Interviewer: The target is a CopC domain-containing protein from Pseudomonadota.

Target sequence: MTIIARTIVAAAAIGLGLSSTAFAHAHLKTTVPAAESTVSTSPAELDLGFSEGLDVAFSRAALKGADGKLVETGKAALKAGDGRTLVVPLMAPLQPGYYTVDWQALSTDGHKTTGSYGFTFKP

Starting minibinder: DPDDDDFSPEDLRQLRKMPAFYERLYEEEMRAAARAESPEERRRAVERILAEAAEEMRRKFGLKDPSLIRRIVAWFRSFFLGQ

The two are predicted to dock like this:
Amino acid sequence: MTIIARTIVAAAAIGLGLSSTAFAHAHLKTTVPAAESTVSTSPAELDLGFSEGLDVAFSRAALKGADGKLVETGKAALKAGDGRTLVVPLMAPLQPGYYTVDWQALSTDGHKTTGSYGFTFKP
Amino acid sequence: DPDDDDFSPEDLRQLRKMPAFYERLYEEEMRAAARAESPEERRRAVERILAEAAEEMRRKFGLKDPSLIRRIVAWFRSFFLGQ
Repeated sequence: MTIIARTIVAAAAIGLGLSSTAFAHAHLKTTVPAAESTVSTSPAELDLGFSEGLDVAFSRAALKGADGKLVETGKAALKAGDGRTLVVPLMAPLQPGYYTVDWQALSTDGHKTTGSYGFTFKP
Repeated sequence: DPDDDDFSPEDLRQLRKMPAFYERLYEEEMRAAARAESPEERRRAVERILAEAAEEMRRKFGLKDPSLIRRIVAWFRSFFLGQ
């Protein structure tokens, strides 16, 4: 009985050290359109779901076409009731093609992360 | 070192005093960058906007710390120019 409890305690101490993942860094977890997917309908917005809460003033995403030109978007905002989802409205339907989303996030604790993903619109 | 780009708690307090300023700055950069027809034109437009923003932070909002202003400018520059 006591041997199992001692082993669990030792593993828990090591696990606490290993599972101390209270990083304030926002990591991209989900996207709409899904990263590296092909969609048949022009999206009305980009949704970027992160692992941590965001500072909206310093969190953003830029949409670029295959030619590297920036596509103008609306103002990025946090999804109502969800401070971990960045929403970027699109101002007009996309042309068919490949798109890259470059993003930069600041967690509420002040930690910067950056990344990029793509998707294809093919009606 | 990824932590070198972070903002301290004191930095965050200063940043959060000017939320409308950063919103306007982002919109100006986005519009200018989206209108640009070449990488060179985009760079020129973004750098002009950032130079004006740095002066406004110092003069209008009273930010006296040149290091903080440079880090804020770098944040907005890196997003649109990849620097």

Designer: All structures and binding effects described here come from prediction rather than measurement.

Interviewer: What does D11E do to the starting binder?

Designer: Predicted affinity increases, making this the parent. Neither side chain at this helix 1 position keeps a steady hold on the target. Elsewhere, the binder's D3 backbone gains a hydrogen bond to target K112, but its R71 also approaches that lysine, positive against positive. The contacts offer no clear explanation.

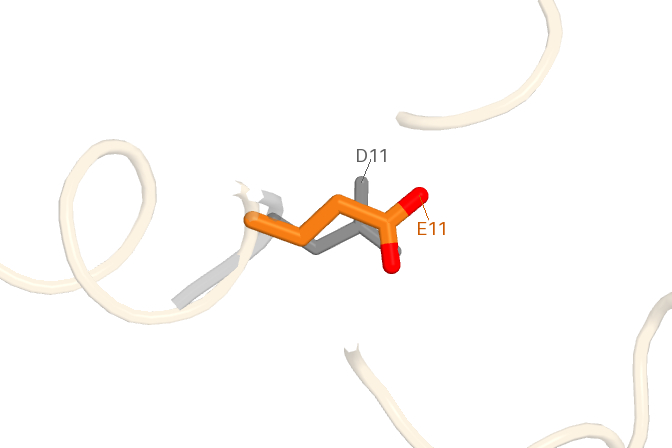
D11E has no target residue near enough to draw; close-ups show old side chains in gray, new ones in orange and target residues in blue. Each close-up shows one of several predicted models, with close polar atoms joined by dashes; only those that persist from model to model count as bonds in the text.

Interviewer: Next come D6P and M30G.

Designer: The design is predicted to bind worse, and its pose shifts. In the binder's opening loop, D6 hydrogen-bonds to target H111 and the K112 backbone. Proline cannot make those bonds and rests against target L106 and K112 instead. Binder F7 loses its backbone bond to target G110. In helix 2, glycine gives up M30's contact with target E72 and may loosen the helix. Either mutation could be responsible.

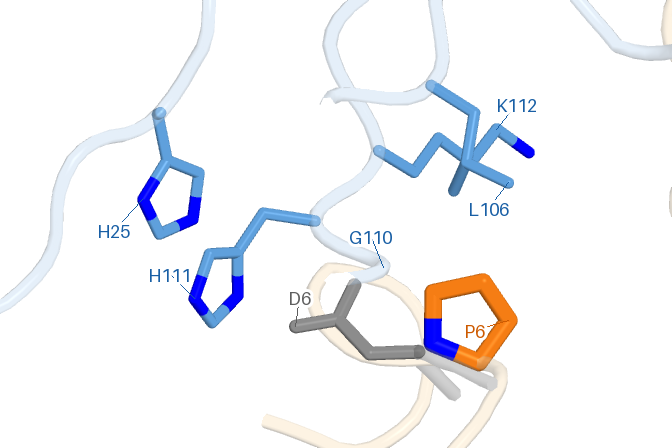
D6P with target H25, L106, G110, H111 and K112.

Interviewer: How about R35I with F79Y?

Designer: Predicted affinity falls sharply. Position 35, in helix 2, has no lasting target contact either way. In helix 4, F79 lies across target R60, A61, A62 and Q104. Tyrosine leaves the alanines and hydrogen-bonds to the target's D102 backbone, while binder M30 and A34 lose target E72. The hydroxyl may pull the ring out of place, though R35I could also contribute.

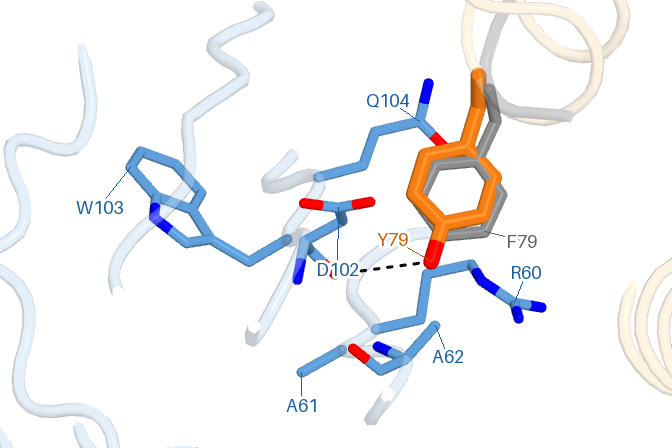
F79Y with target R60, A61, A62, D102, W103 and Q104, the old binder overlaid on the new pose.

Interviewer: And E23T with E27A?

Designer: The modelled interface deteriorates. Both helix 2 glutamates sit by target K75, E23 against it and E27 only grazing it. Threonine keeps the contact and alanine does not. Removing negative charge beside a lysine plausibly costs attraction, although binder S78 also loses its hydrogen bond to target Q104.

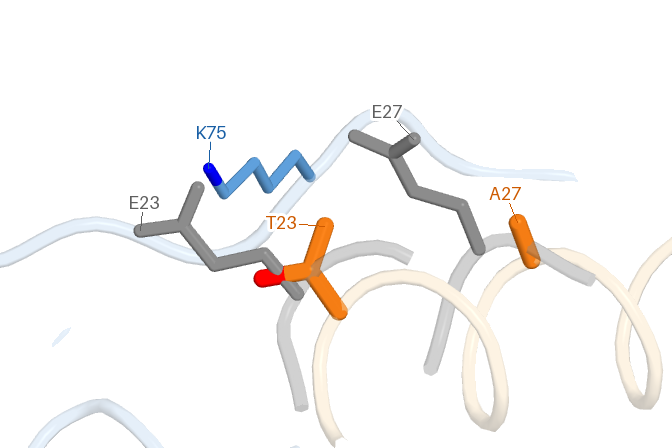
E23T and E27A with target K75.

Interviewer: What happens with A33L and F79Y?

Designer: The pair is predicted to be deleterious. In helix 2, leucine only brushes target L70, as alanine does. Y79 keeps target R60, A61 and A62 but loses Q104, and binder A34 and F80 come away from target L70. Tyrosine seems an awkward fit in both designs containing it, but it never appears alone.

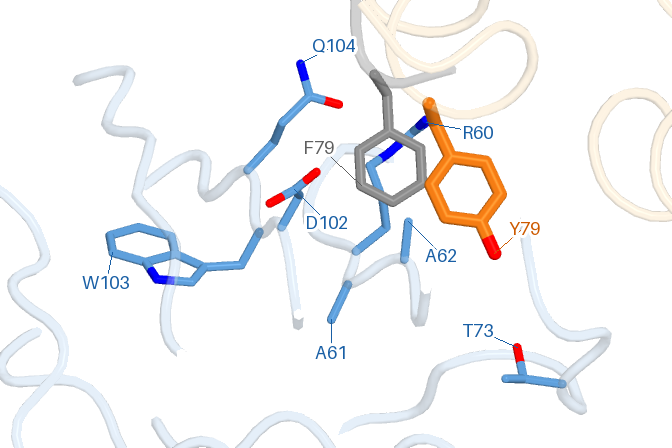
F79Y with target R60, A61, A62, T73, D102, W103 and Q104.

Interviewer: Then E37K and R42F?

Designer: Predicted affinity is about unchanged, so the parent stays. Loop position 37 loses a faint contact with target K69. In helix 3, phenylalanine settles against target L70, which arginine only skims, but binder A34 loses target L70 and E72. One contact may simply replace others.

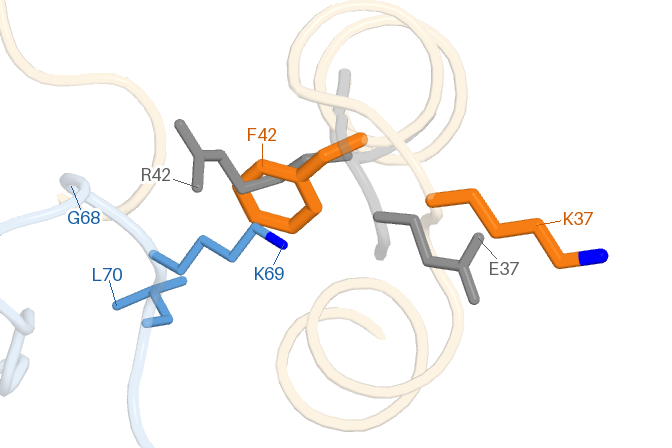
R42F and E37K with target G68, K69 and L70.

Interviewer: What about D6Q and S78Q?

Designer: They are predicted to be neutral together, and neither is kept. Q6 preserves the contacts with target G110 and H111, including the H111 hydrogen bond, and bonds to the target's backbone at D109 instead of K112. That suggests hydrogen bonding matters more here than charge. In helix 4, Q78 gives up serine's bond to target Q104 and just reaches T114.

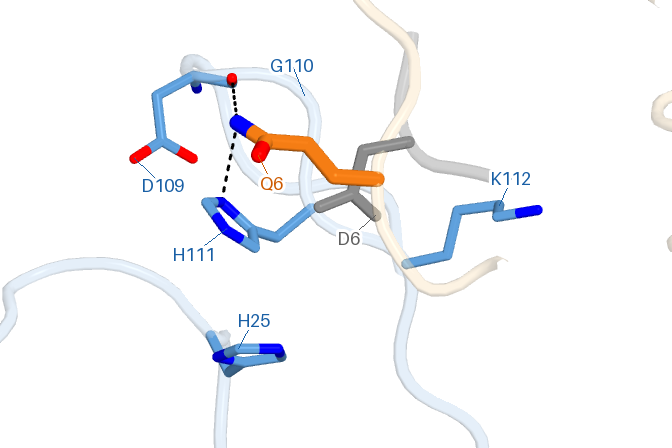
D6Q with target H25, D109, G110, H111 and K112.

Interviewer: How do D5G and W75F fare?

Designer: Predicted affinity decreases. In helix 4, W75 spreads over target F58, Q104, A105 and K112 and hydrogen-bonds to the F58 backbone. Phenylalanine covers much of that surface but lacks the ring NH for that bond. Meanwhile, the opening loop loses its backbone bonds from positions 3 and 5 to target K112, perhaps because glycine makes it floppier. Both losses could matter.

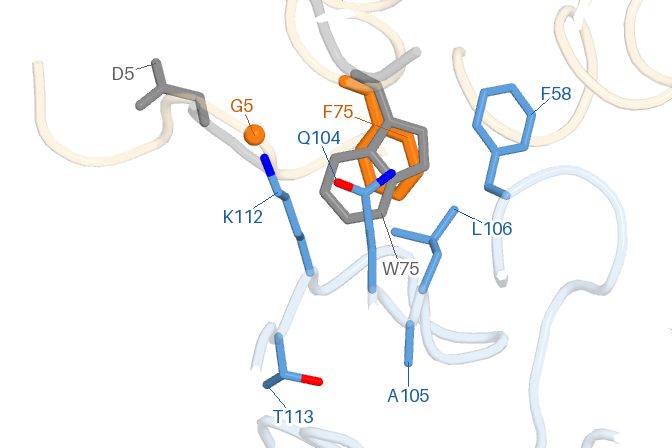
W75F and D5G with target F58, Q104, A105, L106, K112 and T113.

Interviewer: Next are Y22F and F61H.

Designer: The modelled interface improves, and both mutations enter the parent. In helix 2, F22 keeps tyrosine's contact with target F58 while dropping A57. Position 61, in helix 3, has no steady target contact before or after. Binder E29 gains a salt bridge to target R60, W75 reaches target T114, and R71 moves away from target K112. A subtle repositioning may explain the gain, but neither mutation can be credited alone.

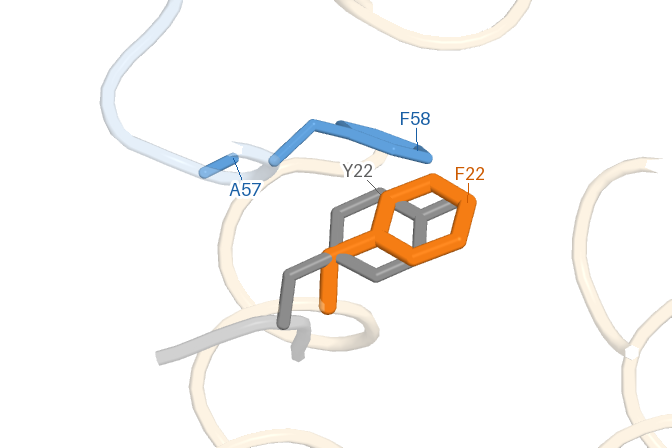
Y22F with target A57 and F58.

Interviewer: And D3L by itself?

Designer: It is predicted to bind worse. Both residues make only glancing contact with target K112, and the salt bridge between binder E29 and target R60 disappears. An acidic loop may suit the nearby lysine, but the local contacts don't explain the result.

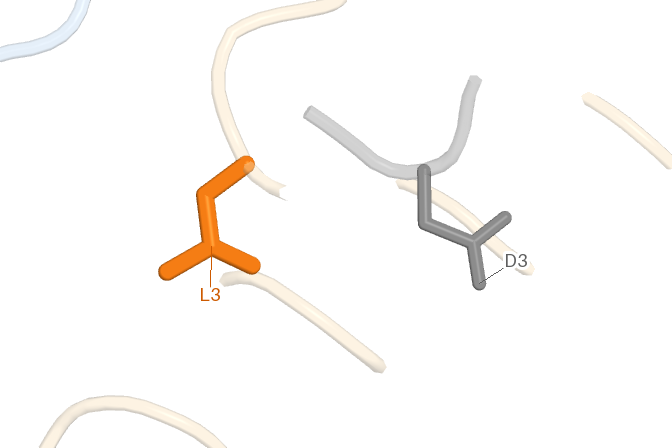
D3L, with the old binder overlaid on the new pose and no target residue near enough to draw.

Interviewer: What do E27D and F79L give?

Designer: Predicted affinity rises, so this is the new parent. D27 retains the negative charge and light contact beside target K75. L79 keeps phenylalanine's contacts with target R60, A61, A62, W103 and Q104 and adds D102, while binder F80 gains target A62. Leucine may nestle better against these strands, though its effect is not separated from E27D.

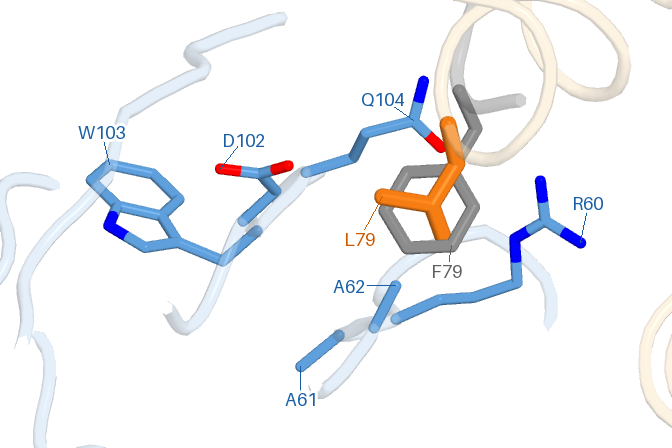
F79L with target R60, A61, A62, D102, W103 and Q104.

Interviewer: Then D4E with R35S?

Designer: Predicted binding holds about level, and the parent stands. Loop position 4 stays acidic and at the fringe of target K112, while position 35 still has no steady partner. Little changes at the interface.

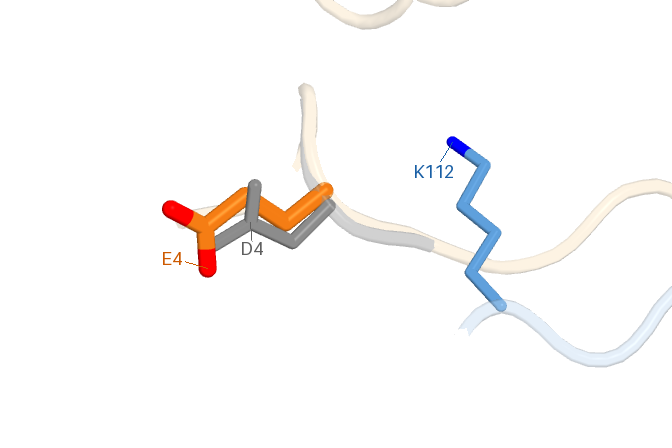
D4E with target K112.

Interviewer: How about R16D and M30V?

Designer: Predicted affinity drops steeply. In helix 1, R16 forms a salt bridge with target D55 and a hydrogen bond to the T108 backbone. Aspartate loses both and puts a negative charge beside D55. V30 gives up methionine's contact with target L70 and only grazes T73. Repulsion is a likely cause, but valine is also shorter and less suited to a helix.

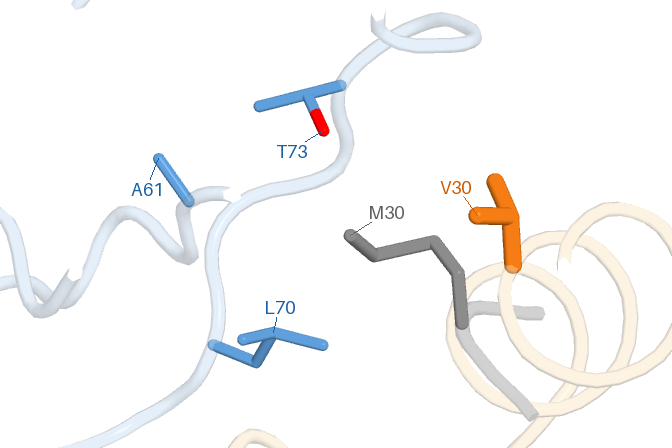
M30V with target A61, L70 and T73.

Interviewer: And R31Y with L79I?

Designer: The modelled interface deteriorates badly. Position 31, in helix 2, loses only a marginal contact with target E72. I79, however, keeps just target R60 from leucine's broad patch, and binder F76 loses that arginine. Isoleucine branches next to the backbone, which may spoil the fit, though R31Y could share the blame.

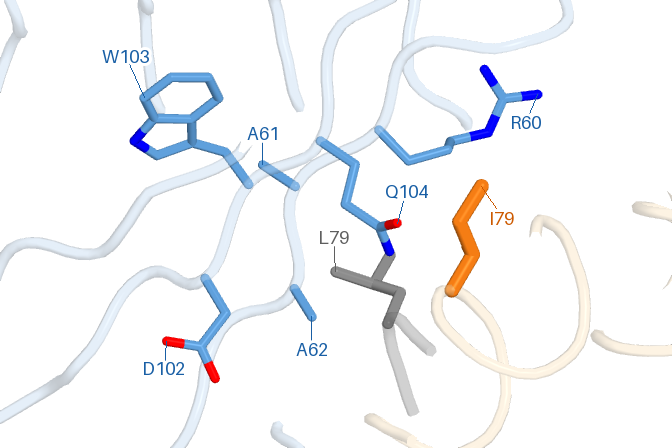
L79I with target R60, A61, A62, D102, W103 and Q104.

Interviewer: What follows from L15M and F80Y?

Designer: The pair is predicted to be beneficial and joins the parent. In helix 1, methionine lies against target F58 as leucine does. In helix 4, tyrosine keeps phenylalanine's contacts with target A62 and L70. Binder Y26 gains a hydrogen bond to the target's A76 backbone and R42 meets target L70, although F7 loses target F58. Small adjustments in seating may be responsible, with the credit unresolved.

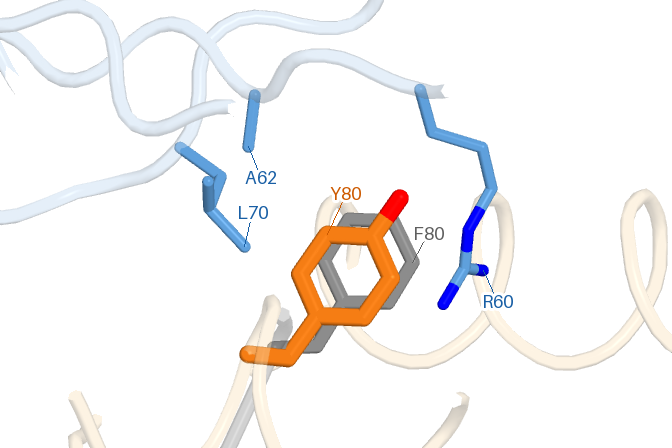
F80Y with target R60, A62 and L70.

Interviewer: And R16N?

Designer: It is predicted to be neutral and is not carried forward. Asparagine replaces the salt bridge to target D55 with a hydrogen bond and loses the bond to target T108. So positive charge appears dispensable here, at least when a polar partner for D55 remains.

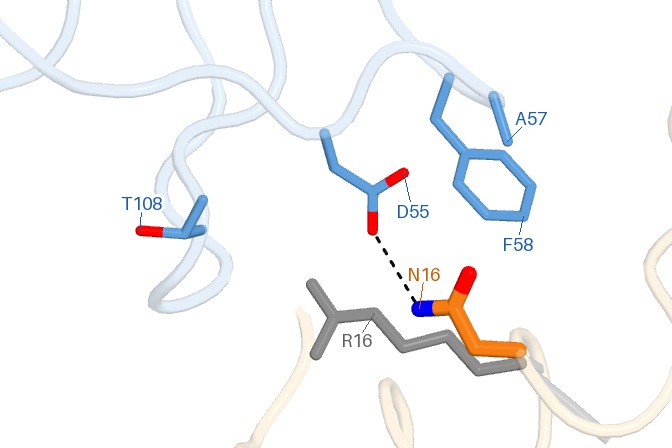
R16N with target D55, A57, F58 and T108.

Interviewer: Which design is best overall?

Designer: The one carrying D11E, L15M, Y22F, E27D, F61H, F79L and F80Y. It is predicted to bind far better than the start, with a confidently modelled interface.

Final sequence: DPDDDDFSPEELRQMRKMPAFFERLYDEEMRAAARAESPEERRRAVERILAEAAEEMRRKHGLKDPSLIRRIVAWFRSLYLGQ

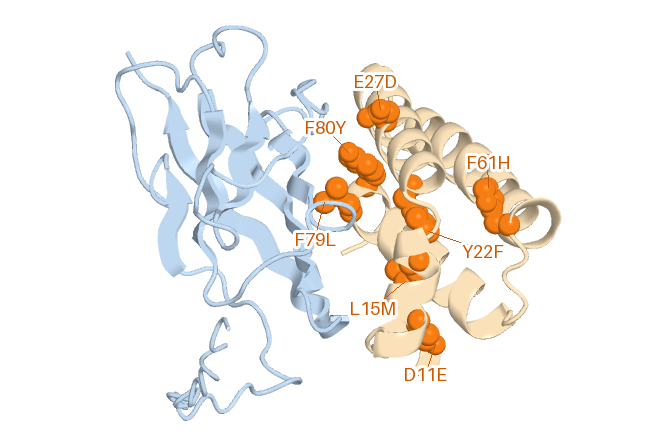
The final complex, with the target pale blue, the binder pale orange and side chains that differ from the start as orange spheres.

Interviewer: What does this target want from a binder?

Designer: The predictions favor a hydrophobic center supplied largely by helix 4. Binder W75 covers target F58 and Q104 to L106 while donating a hydrogen bond, leucine at 79 fits over target R60, A62 and D102 to Q104, and an aromatic residue at 80 meets target A62 and L70. Binder M15, F22 and F76 surround target F58.

Around that center, they favor polar partners: a hydrogen-bonding side chain at binder position 6 for target H111, arginine or asparagine at 16 for target D55, acids at 23 and 27 for target K75, and E29 for target R60.

They disfavor leucine at binder position 3. With less certainty, since these mutations come in pairs, they also argue against glycine at 5, proline at 6, aspartate at 16, removing the acids at 23 and 27, glycine or valine at 30, phenylalanine at 75, and tyrosine or isoleucine at 79.